The target is a bacterial acyl-CoA thioester hydrolase.

Target sequence: MSEIFSCALQVGWEHLDSNAHMANTAYLDLAVNVRMRFFQASDFSLQEFERLRIGPVVRRDEIDYYREFRLLDAINATLALDGLSDDASHFRLRNEFFRADGRLAARVTISGGWLDLNLRKLTTPPEGIVRAYASLARTEGFEVLKSSLKQ

Starting minibinder sequence: MIVRVEKKGKKFIVKIEDDIYGEEDIKVSVEEREDGSYRVVLEYLGENSLQPMFARKVPIILNLD

The two are predicted to dock like this:
Amino acid sequence: MSEIFSCALQVGWEHLDSNAHMANTAYLDLAVNVRMRFFQASDFSLQEFERLRIGPVVRRDEIDYYREFRLLDAINATLALDGLSDDASHFRLRNEFFRADGRLAARVTISGGWLDLNLRKLTTPPEGIVRAYASLARTEGFEVLKSSLKQ
Amino acid sequence: MIVRVEKKGKKFIVKIEDDIYGEEDIKVSVEEREDGSYRVVLEYLGENSLQPMFARKVPIILNLD
């Protein structure tokens, strides 16, 4: 079984609301951080995406909010593959954010595709991305998705 | 863009504050579950509203209870 991709993060000042609790909106930004770390570890930096003139785009964000974090709390953040089309043009990725006691605080699930930045059209990802997705653990509800390129 | 969600009794009032995008470009859904957890869903309804994965995300301000 694939080991789940995870990151140790910490609540910083930039994540806090006026009550010194983690703001509800910060989870989307944390999820981006975790995904960026995953792609970087898979040899896909932002520079590489720009060189290839391709970028992942999001059609849908889902946020499940269960518990709060406070300043300087440790966060165990994960990334898993929740869905993928046969041509990899359509992805669904899931981040989960756990408190130090192991309890789930929040879950972010996104779906989307790949945009050719020159043509401004949906396309398939580079082959290296397909391999990177294959390295992710899959969620129990993993689903083969319909391609973003034809309905 | 800022998405503000305010709970009024059993209803959620959603406001999108942006110079370019409105309700025809972004659909926002909010659900409160029996265990007190919440789900917020943002759907970007057209090609021009698709969001880059690696951009700063839209603040969602929840005024619950």

Every structure and outcome here is a computed prediction, with no binding measurement behind it.

The first step mutates the binder's Tyr44 to Ala, Gln51 to Lys, Pro52 to Ile and Leu62 to Gln, and is predicted to be deleterious. Tyr44, on the binder's fourth strand, lies across target residues Val58 to Asp61 and hydrogen-bonds to Asp61, whereas alanine keeps only the contact with Arg59. In the following loop, Lys51 loses a backbone bond to the target's Val58 and approaches the like-charged Arg120. The binder shifts, and the start remains the running best.

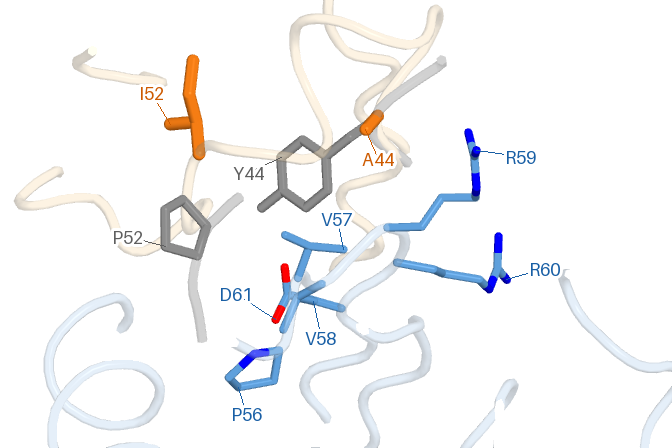
Tyr44 to Ala and Pro52 to Ile beside target Pro56 to Asp61, with old side chains gray, new ones orange and target residues blue. In every panel, a dashed line is a polar contact in that particular model; only those that persist from model to model count as bonds in the text.

Step two, Ile60 to Val on the binder's fifth strand, is predicted to be neutral. The shorter side chain only grazes the target's Thr25, while binder Lys57 gains a salt bridge to target Asp61. The extra methyl group seems dispensable, and the running best stands.

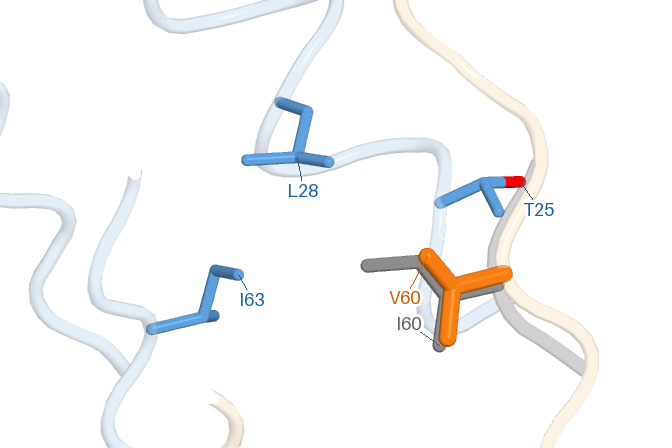
Ile60 to Val near target Thr25, Leu28 and Ile63.

Step three combines Val41 to Asp, Tyr44 to His, Gln51 to Met and Lys57 to Met, and the predicted effect is strongly deleterious. No reliable complex emerges. Aspartate would put a negative charge where valine rests against the target's Arg60 and Glu62, and histidine is smaller than tyrosine, but the causes cannot be separated.

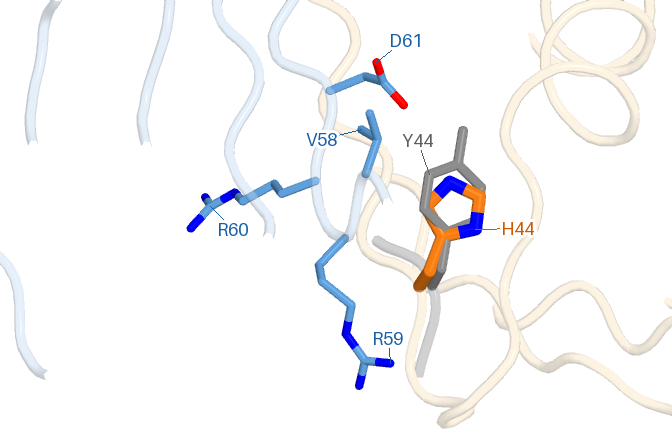
Tyr44 to His beside target Val58, Arg59, Arg60 and Asp61.

Tyr44 to Asp, alone in step four, is predicted to be deleterious. The backbone still pairs with the target's Arg59, but the contacts with Val58, Arg60 and Asp61 disappear. This suggests that the broad ring and its hydroxyl matter beyond the strand pairing. We keep the starting design.

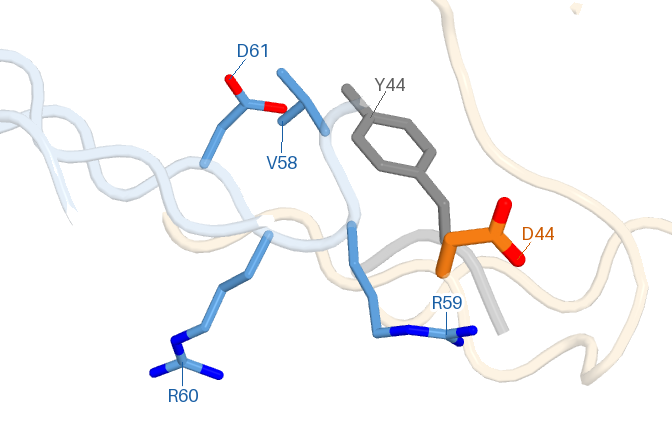
Tyr44 to Asp beside target Val58, Arg59, Arg60 and Asp61.

Step five brings Leu50 to Gly, Lys57 to Asp, Pro59 to His and Ile60 to Val, a set predicted to be beneficial. Gly50 and Asp57 actually give up contacts, and His59 only brushes the target's Thr25 and Asp29. However, Val60 now meets target Ile63, and binder Arg56 forms a salt bridge with target Asp61, though it also nears the positive Arg35. A rearranged loop may explain the gain, with no single mutation earning the credit. All four enter the running best.

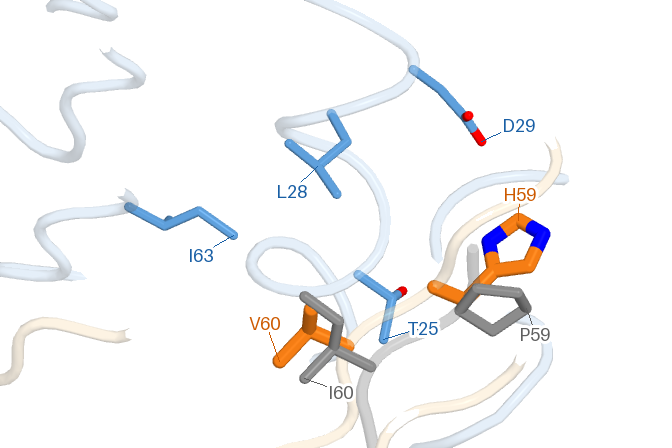
Ile60 to Val and Pro59 to His near target Thr25, Leu28, Asp29 and Ile63.

For step six, Met53 to Asn, the prediction is neutral. This loop methionine nestles among the target's Arg35, Pro56, Val58 and Phe91, while asparagine scarcely reaches Pro56. The contacts do not explain why that loss costs so little. Methionine stays.

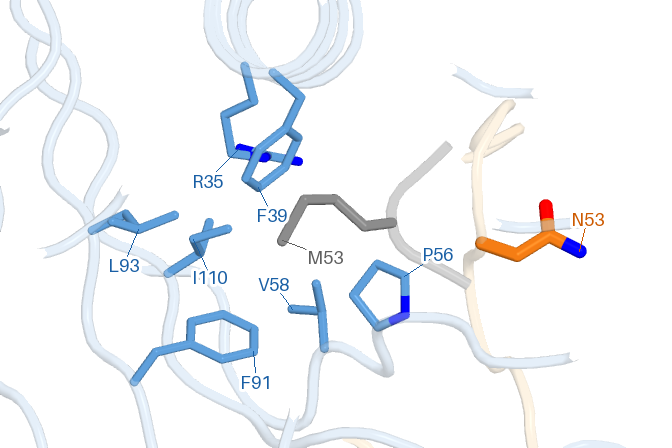
Met53 to Asn with target Arg35, Phe39, Pro56, Val58 and Phe91.

In step seven, Glu43 to Trp, Tyr44 to Lys, Gly50 to Tyr and Ile61 to Leu are predicted to be highly deleterious. The model cannot place this binder with confidence. Plausibly it suffers from losing both Glu43's salt bridge to target Arg60 and the Tyr44 ring, with a lysine now beside the target's arginines.

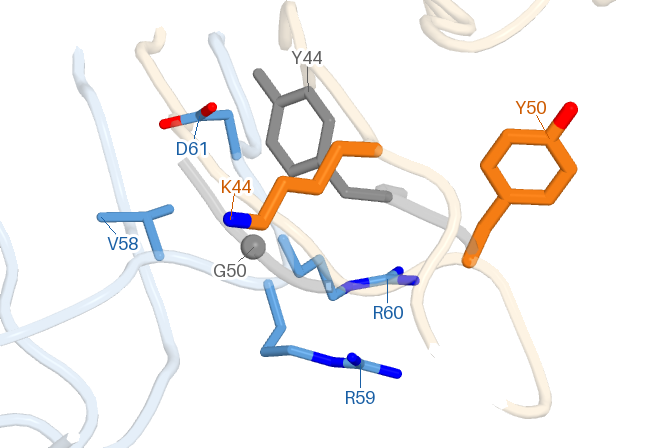
Tyr44 to Lys and Gly50 to Tyr, laid onto the earlier pose, near target Val58 to Asp61.

Step eight makes one mutation on the fifth strand, Leu62 to Ala, and it is predicted to be beneficial. Leucine touches the target's Asn24 and Tyr65, and alanine keeps just Tyr65. Elsewhere, binder Arg33 regains a hydrogen bond to target Tyr66, and binder Met53 trades target Val58 for Phe39 and Leu93. Less bulk perhaps lets the binder settle more snugly. Ala62 joins the running best.

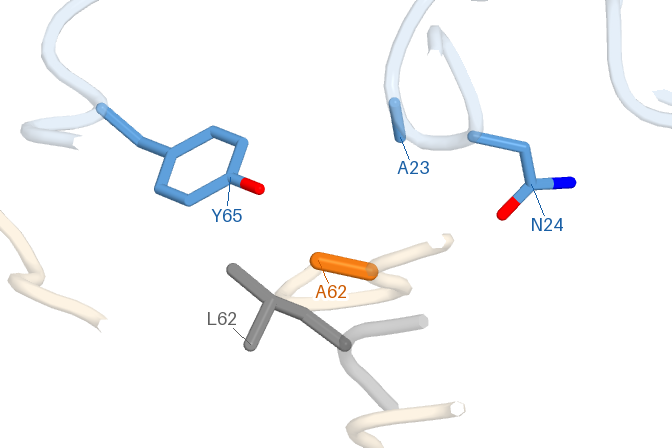
Leu62 to Ala near target Ala23, Asn24 and Tyr65.

Step nine changes Arg39 to Asn, Leu42 to Trp, Glu43 to His and Ala62 to Thr, with a sharply deleterious prediction. No trustworthy binding mode remains. The fourth strand gives up the charges that pair with the target's Glu62, Asp64 and Arg60, and tryptophan may crowd the backbone pairing at Asp61.

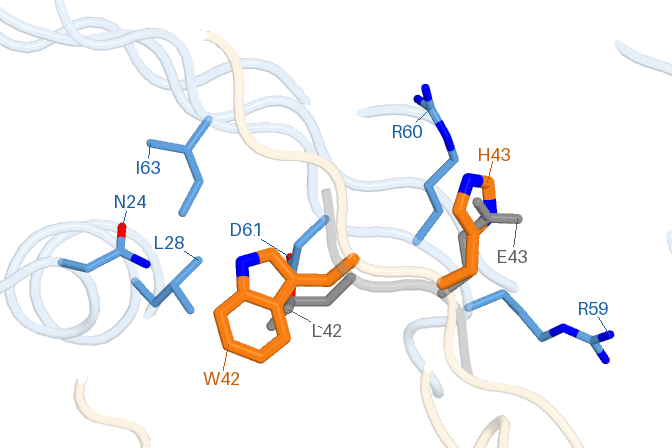
Leu42 to Trp and Glu43 to His near target Leu28, Arg60, Asp61 and Ile63.

Arg33 to Leu, Glu43 to Gln, Glu47 to Leu and Asn63 to His make up step ten, predicted to be strongly deleterious. Leu47 finds new contacts with the target's Val57, Arg59 and Leu122, but the salt bridges to target Asp64 and Arg60 are gone. The binder moves and loses backbone bonds to target Val58 and Arg59. The added hydrophobic contact apparently cannot compensate.

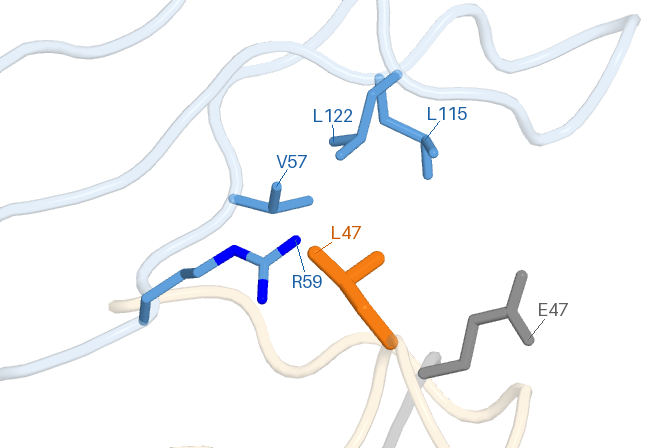
Glu47 to Leu among target Val57, Arg59, Leu115 and Leu122.

Step eleven, with Arg39 to Trp, Glu43 to Tyr, Glu47 to Asp and Pro52 to Val, is predicted to be severely deleterious. The docking is too uncertain to read. Residues 47 and 52 were hardly in contact, so suspicion falls on the aromatics, which cannot replace the salt bridges to the target's charged strand.

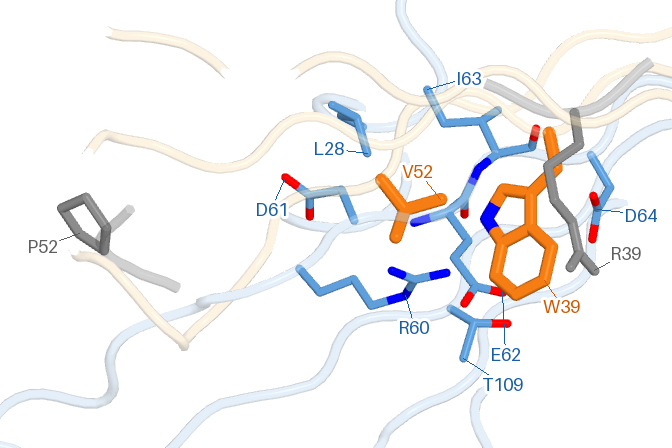
Arg39 to Trp and Pro52 to Val, laid onto the earlier pose, with target Arg60 to Asp64.

Step twelve takes Leu42 to Ile, Gly50 to Lys, Arg56 to Ser and Ile61 to Arg, and is predicted to be neutral. Ile42 preserves the backbone bond to the target's Asp61. Ser56 gives up the salt bridge to that same residue, while Arg61 reaches target Asp17. Gains may offset losses, so the Arg56 bridge seems inessential. The running best is unchanged.

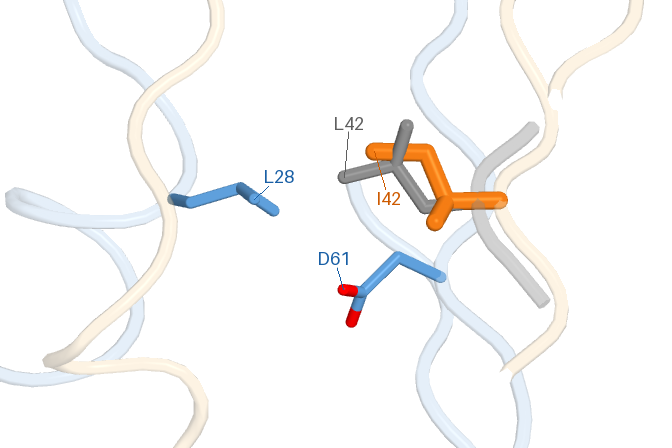
Leu42 to Ile beside target Leu28 and Asp61.

Val41 to Arg, the sole mutation in step thirteen, is predicted to be strongly deleterious. Valine sits against the target's Arg60 and Glu62, and with arginine no dependable complex is found. A long cation probably crowds this spot and repels Arg60, and valine's preference for strands is lost too.

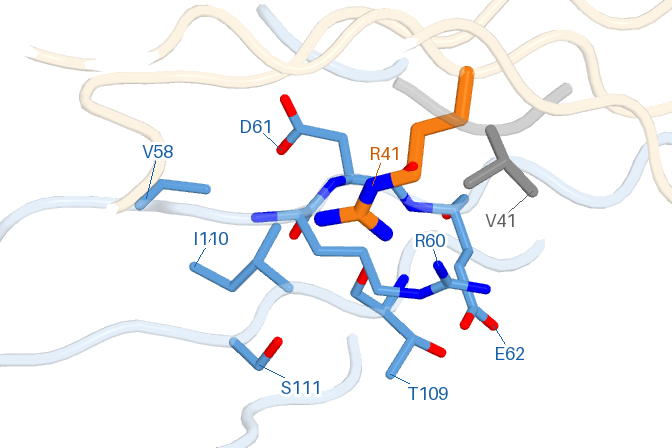
Val41 to Arg, laid onto the earlier pose, near target Arg60, Glu62 and Thr109.

Step fourteen, Arg39 to Ser, is also predicted to be strongly deleterious. Arginine bridges the target's Glu62 and Asp64, which the short, neutral serine merely skims. Binder Arg33 picks up Glu62 but loses its bond to target Tyr66. Because this mutation comes alone, it is our clearest evidence that the acidic pair favors a long, positive partner.

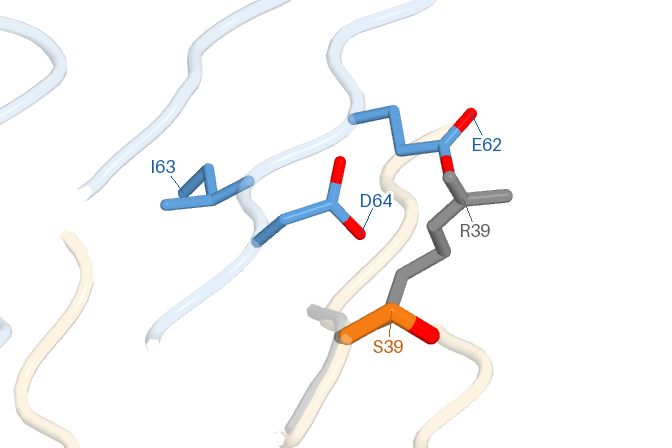
Arg39 to Ser beside target Glu62, Ile63 and Asp64.

Next come Met53 to Val, Arg56 to Lys, Val60 to Met and Ala62 to Arg, predicted together to be highly deleterious. The binder is displaced, Val53 leaves the hydrophobic pocket, and binder Phe54 loses the target's Leu46 and Phe49. Since asparagine was tolerated at 53, losing methionine is unlikely to be the whole explanation.

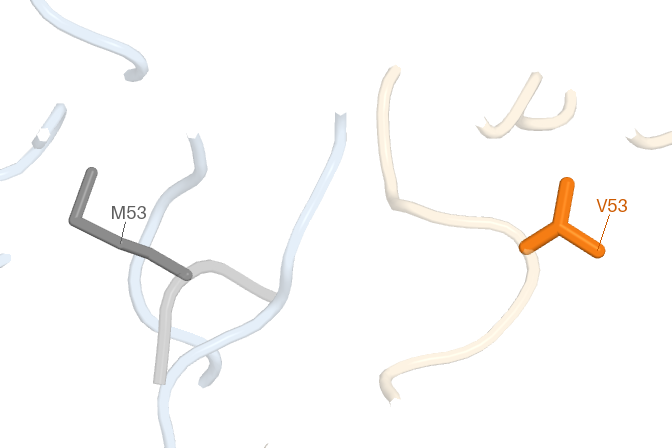
Met53 to Val, with the old binder laid onto the new pose and no target residue close enough to draw.

Step sixteen mutates Ser37 to Gln, Val40 to Ile, Phe54 to Met and Leu64 to Asn, for a markedly deleterious prediction. The two strand positions keep their contacts. Met54 still meets the target's Arg35, Met36, Phe39 and Leu46 but misses Phe49 and Pro56, and Asn64 swaps target Tyr65 for a hydrogen bond to Glu68. Poorer filling of the pocket is one likely contributor.

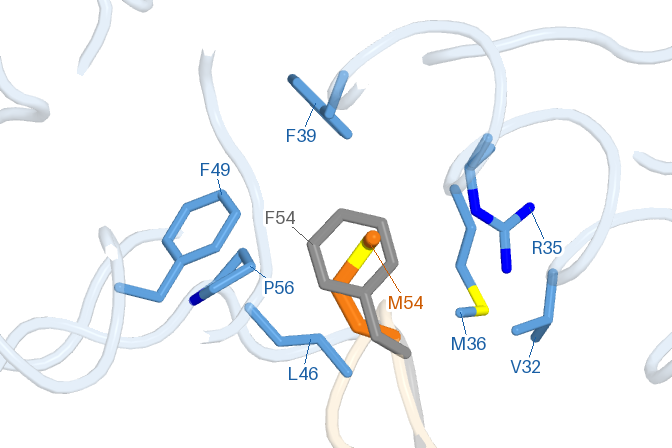
Phe54 to Met among target Arg35, Met36, Phe39, Leu46, Phe49 and Pro56.

In step seventeen, Arg33 to His, Leu45 to Ile, Gly50 to Asn and Val58 to Ala are predicted to be strongly deleterious. His33 offers the target's Asp64 a hydrogen bond in place of a salt bridge and no longer bonds to Tyr66. Asn50 bonds to target Arg59, but binder Met53 loses target Phe39 and Leu93. These modest changes only partly explain so large a drop.

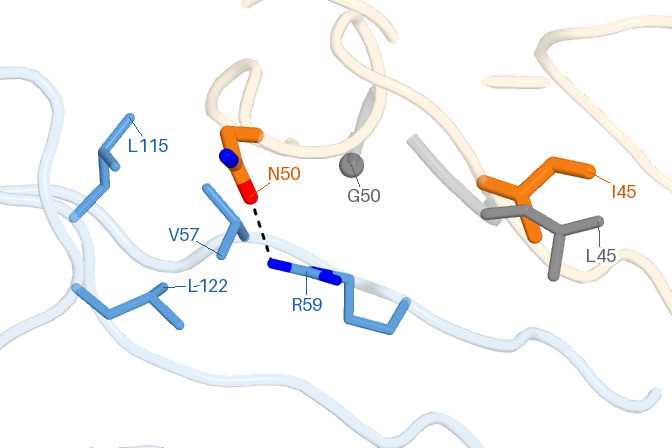
Gly50 to Asn and Leu45 to Ile near target Val57, Arg59 and Leu122, with the old binder laid onto the new pose.

Step eighteen introduces Met53 to Glu, Arg56 to Tyr, Ala62 to Met and Asp65 to Val, and is predicted to be deleterious. Glu53 pairs with the target's Arg35 but abandons Phe39, Phe91, Leu93 and Ile110. Tyr56 hydrogen-bonds to target Asp61, and Val65 removes a like-charge encounter with target Glu68. Charge at the pocket, or renewed bulk at 62, may outweigh these gains.

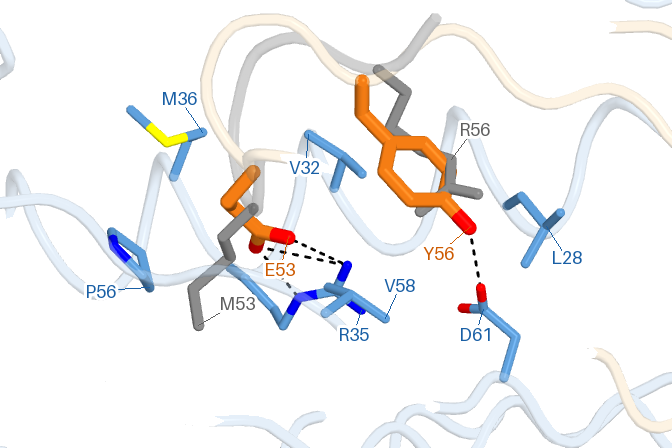
Met53 to Glu and Arg56 to Tyr with target Leu28, Val32, Arg35, Pro56 and Asp61.

Step nineteen, Arg39 to Met, Tyr44 to His, Arg56 to Lys and Leu64 to Tyr, is predicted to be severely deleterious. Met39 touches the target's Glu62 and Asp64 without complementing their charge, and His44 retains only target Arg59. Lys56 loses the bridge to target Asp61. The result fits the single mutations at 39 and 44.

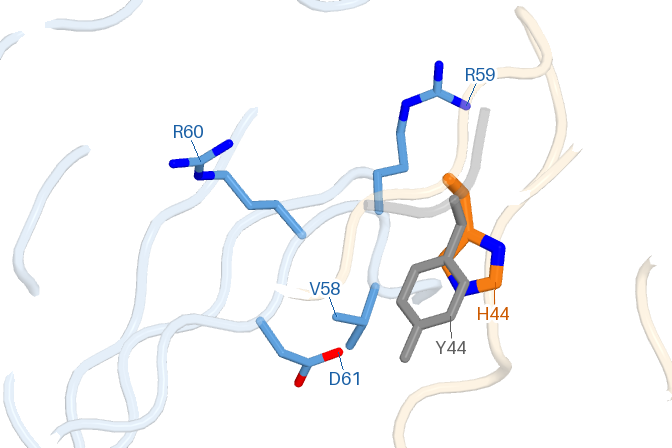
Tyr44 to His beside target Val58, Arg59, Arg60 and Asp61.

The best design overall is therefore that of step eight, carrying Leu50 to Gly, Lys57 to Asp, Pro59 to His, Ile60 to Val and Leu62 to Ala. It is predicted to improve on the start, and its interface is modelled with confidence.

Final sequence: MIVRVEKKGKKFIVKIEDDIYGEEDIKVSVEEREDGSYRVVLEYLGENSGQPMFARDVHVIANLD

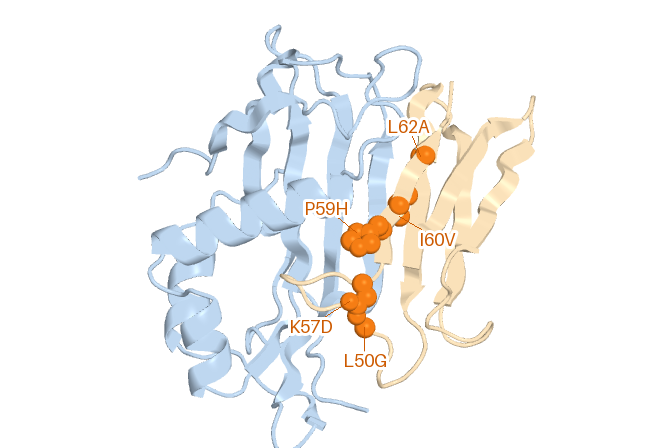
The final complex, target pale blue and binder pale orange, with side chains that differ from the start as orange spheres.

So what does this target want? The predictions favor a binder strand that pairs, backbone to backbone, with target residues Arg59 to Tyr65. Along that strand, single mutations support arginine at 39 for the target's Glu62 and Asp64, a compact valine at 41, and tyrosine at 44 spanning target Val58 to Asp61. Evidence from combined mutations also favors keeping Arg33 opposite target Asp64 and Tyr66, and Glu43 opposite target Arg60.

In the binder's loop, the predictions lean toward phenylalanine at 54, filling the pocket lined by the target's Met36, Phe39, Leu46 and Phe49. Its neighbor Met53 is more forgiving than its contacts suggest. At binder position 62, beside target Tyr65, they prefer alanine to leucine. They argue against stripping charges from the paired strand, putting a long cation at 41, or giving up the tyrosine at 44, and new contacts around the edges never make up for those losses in these models.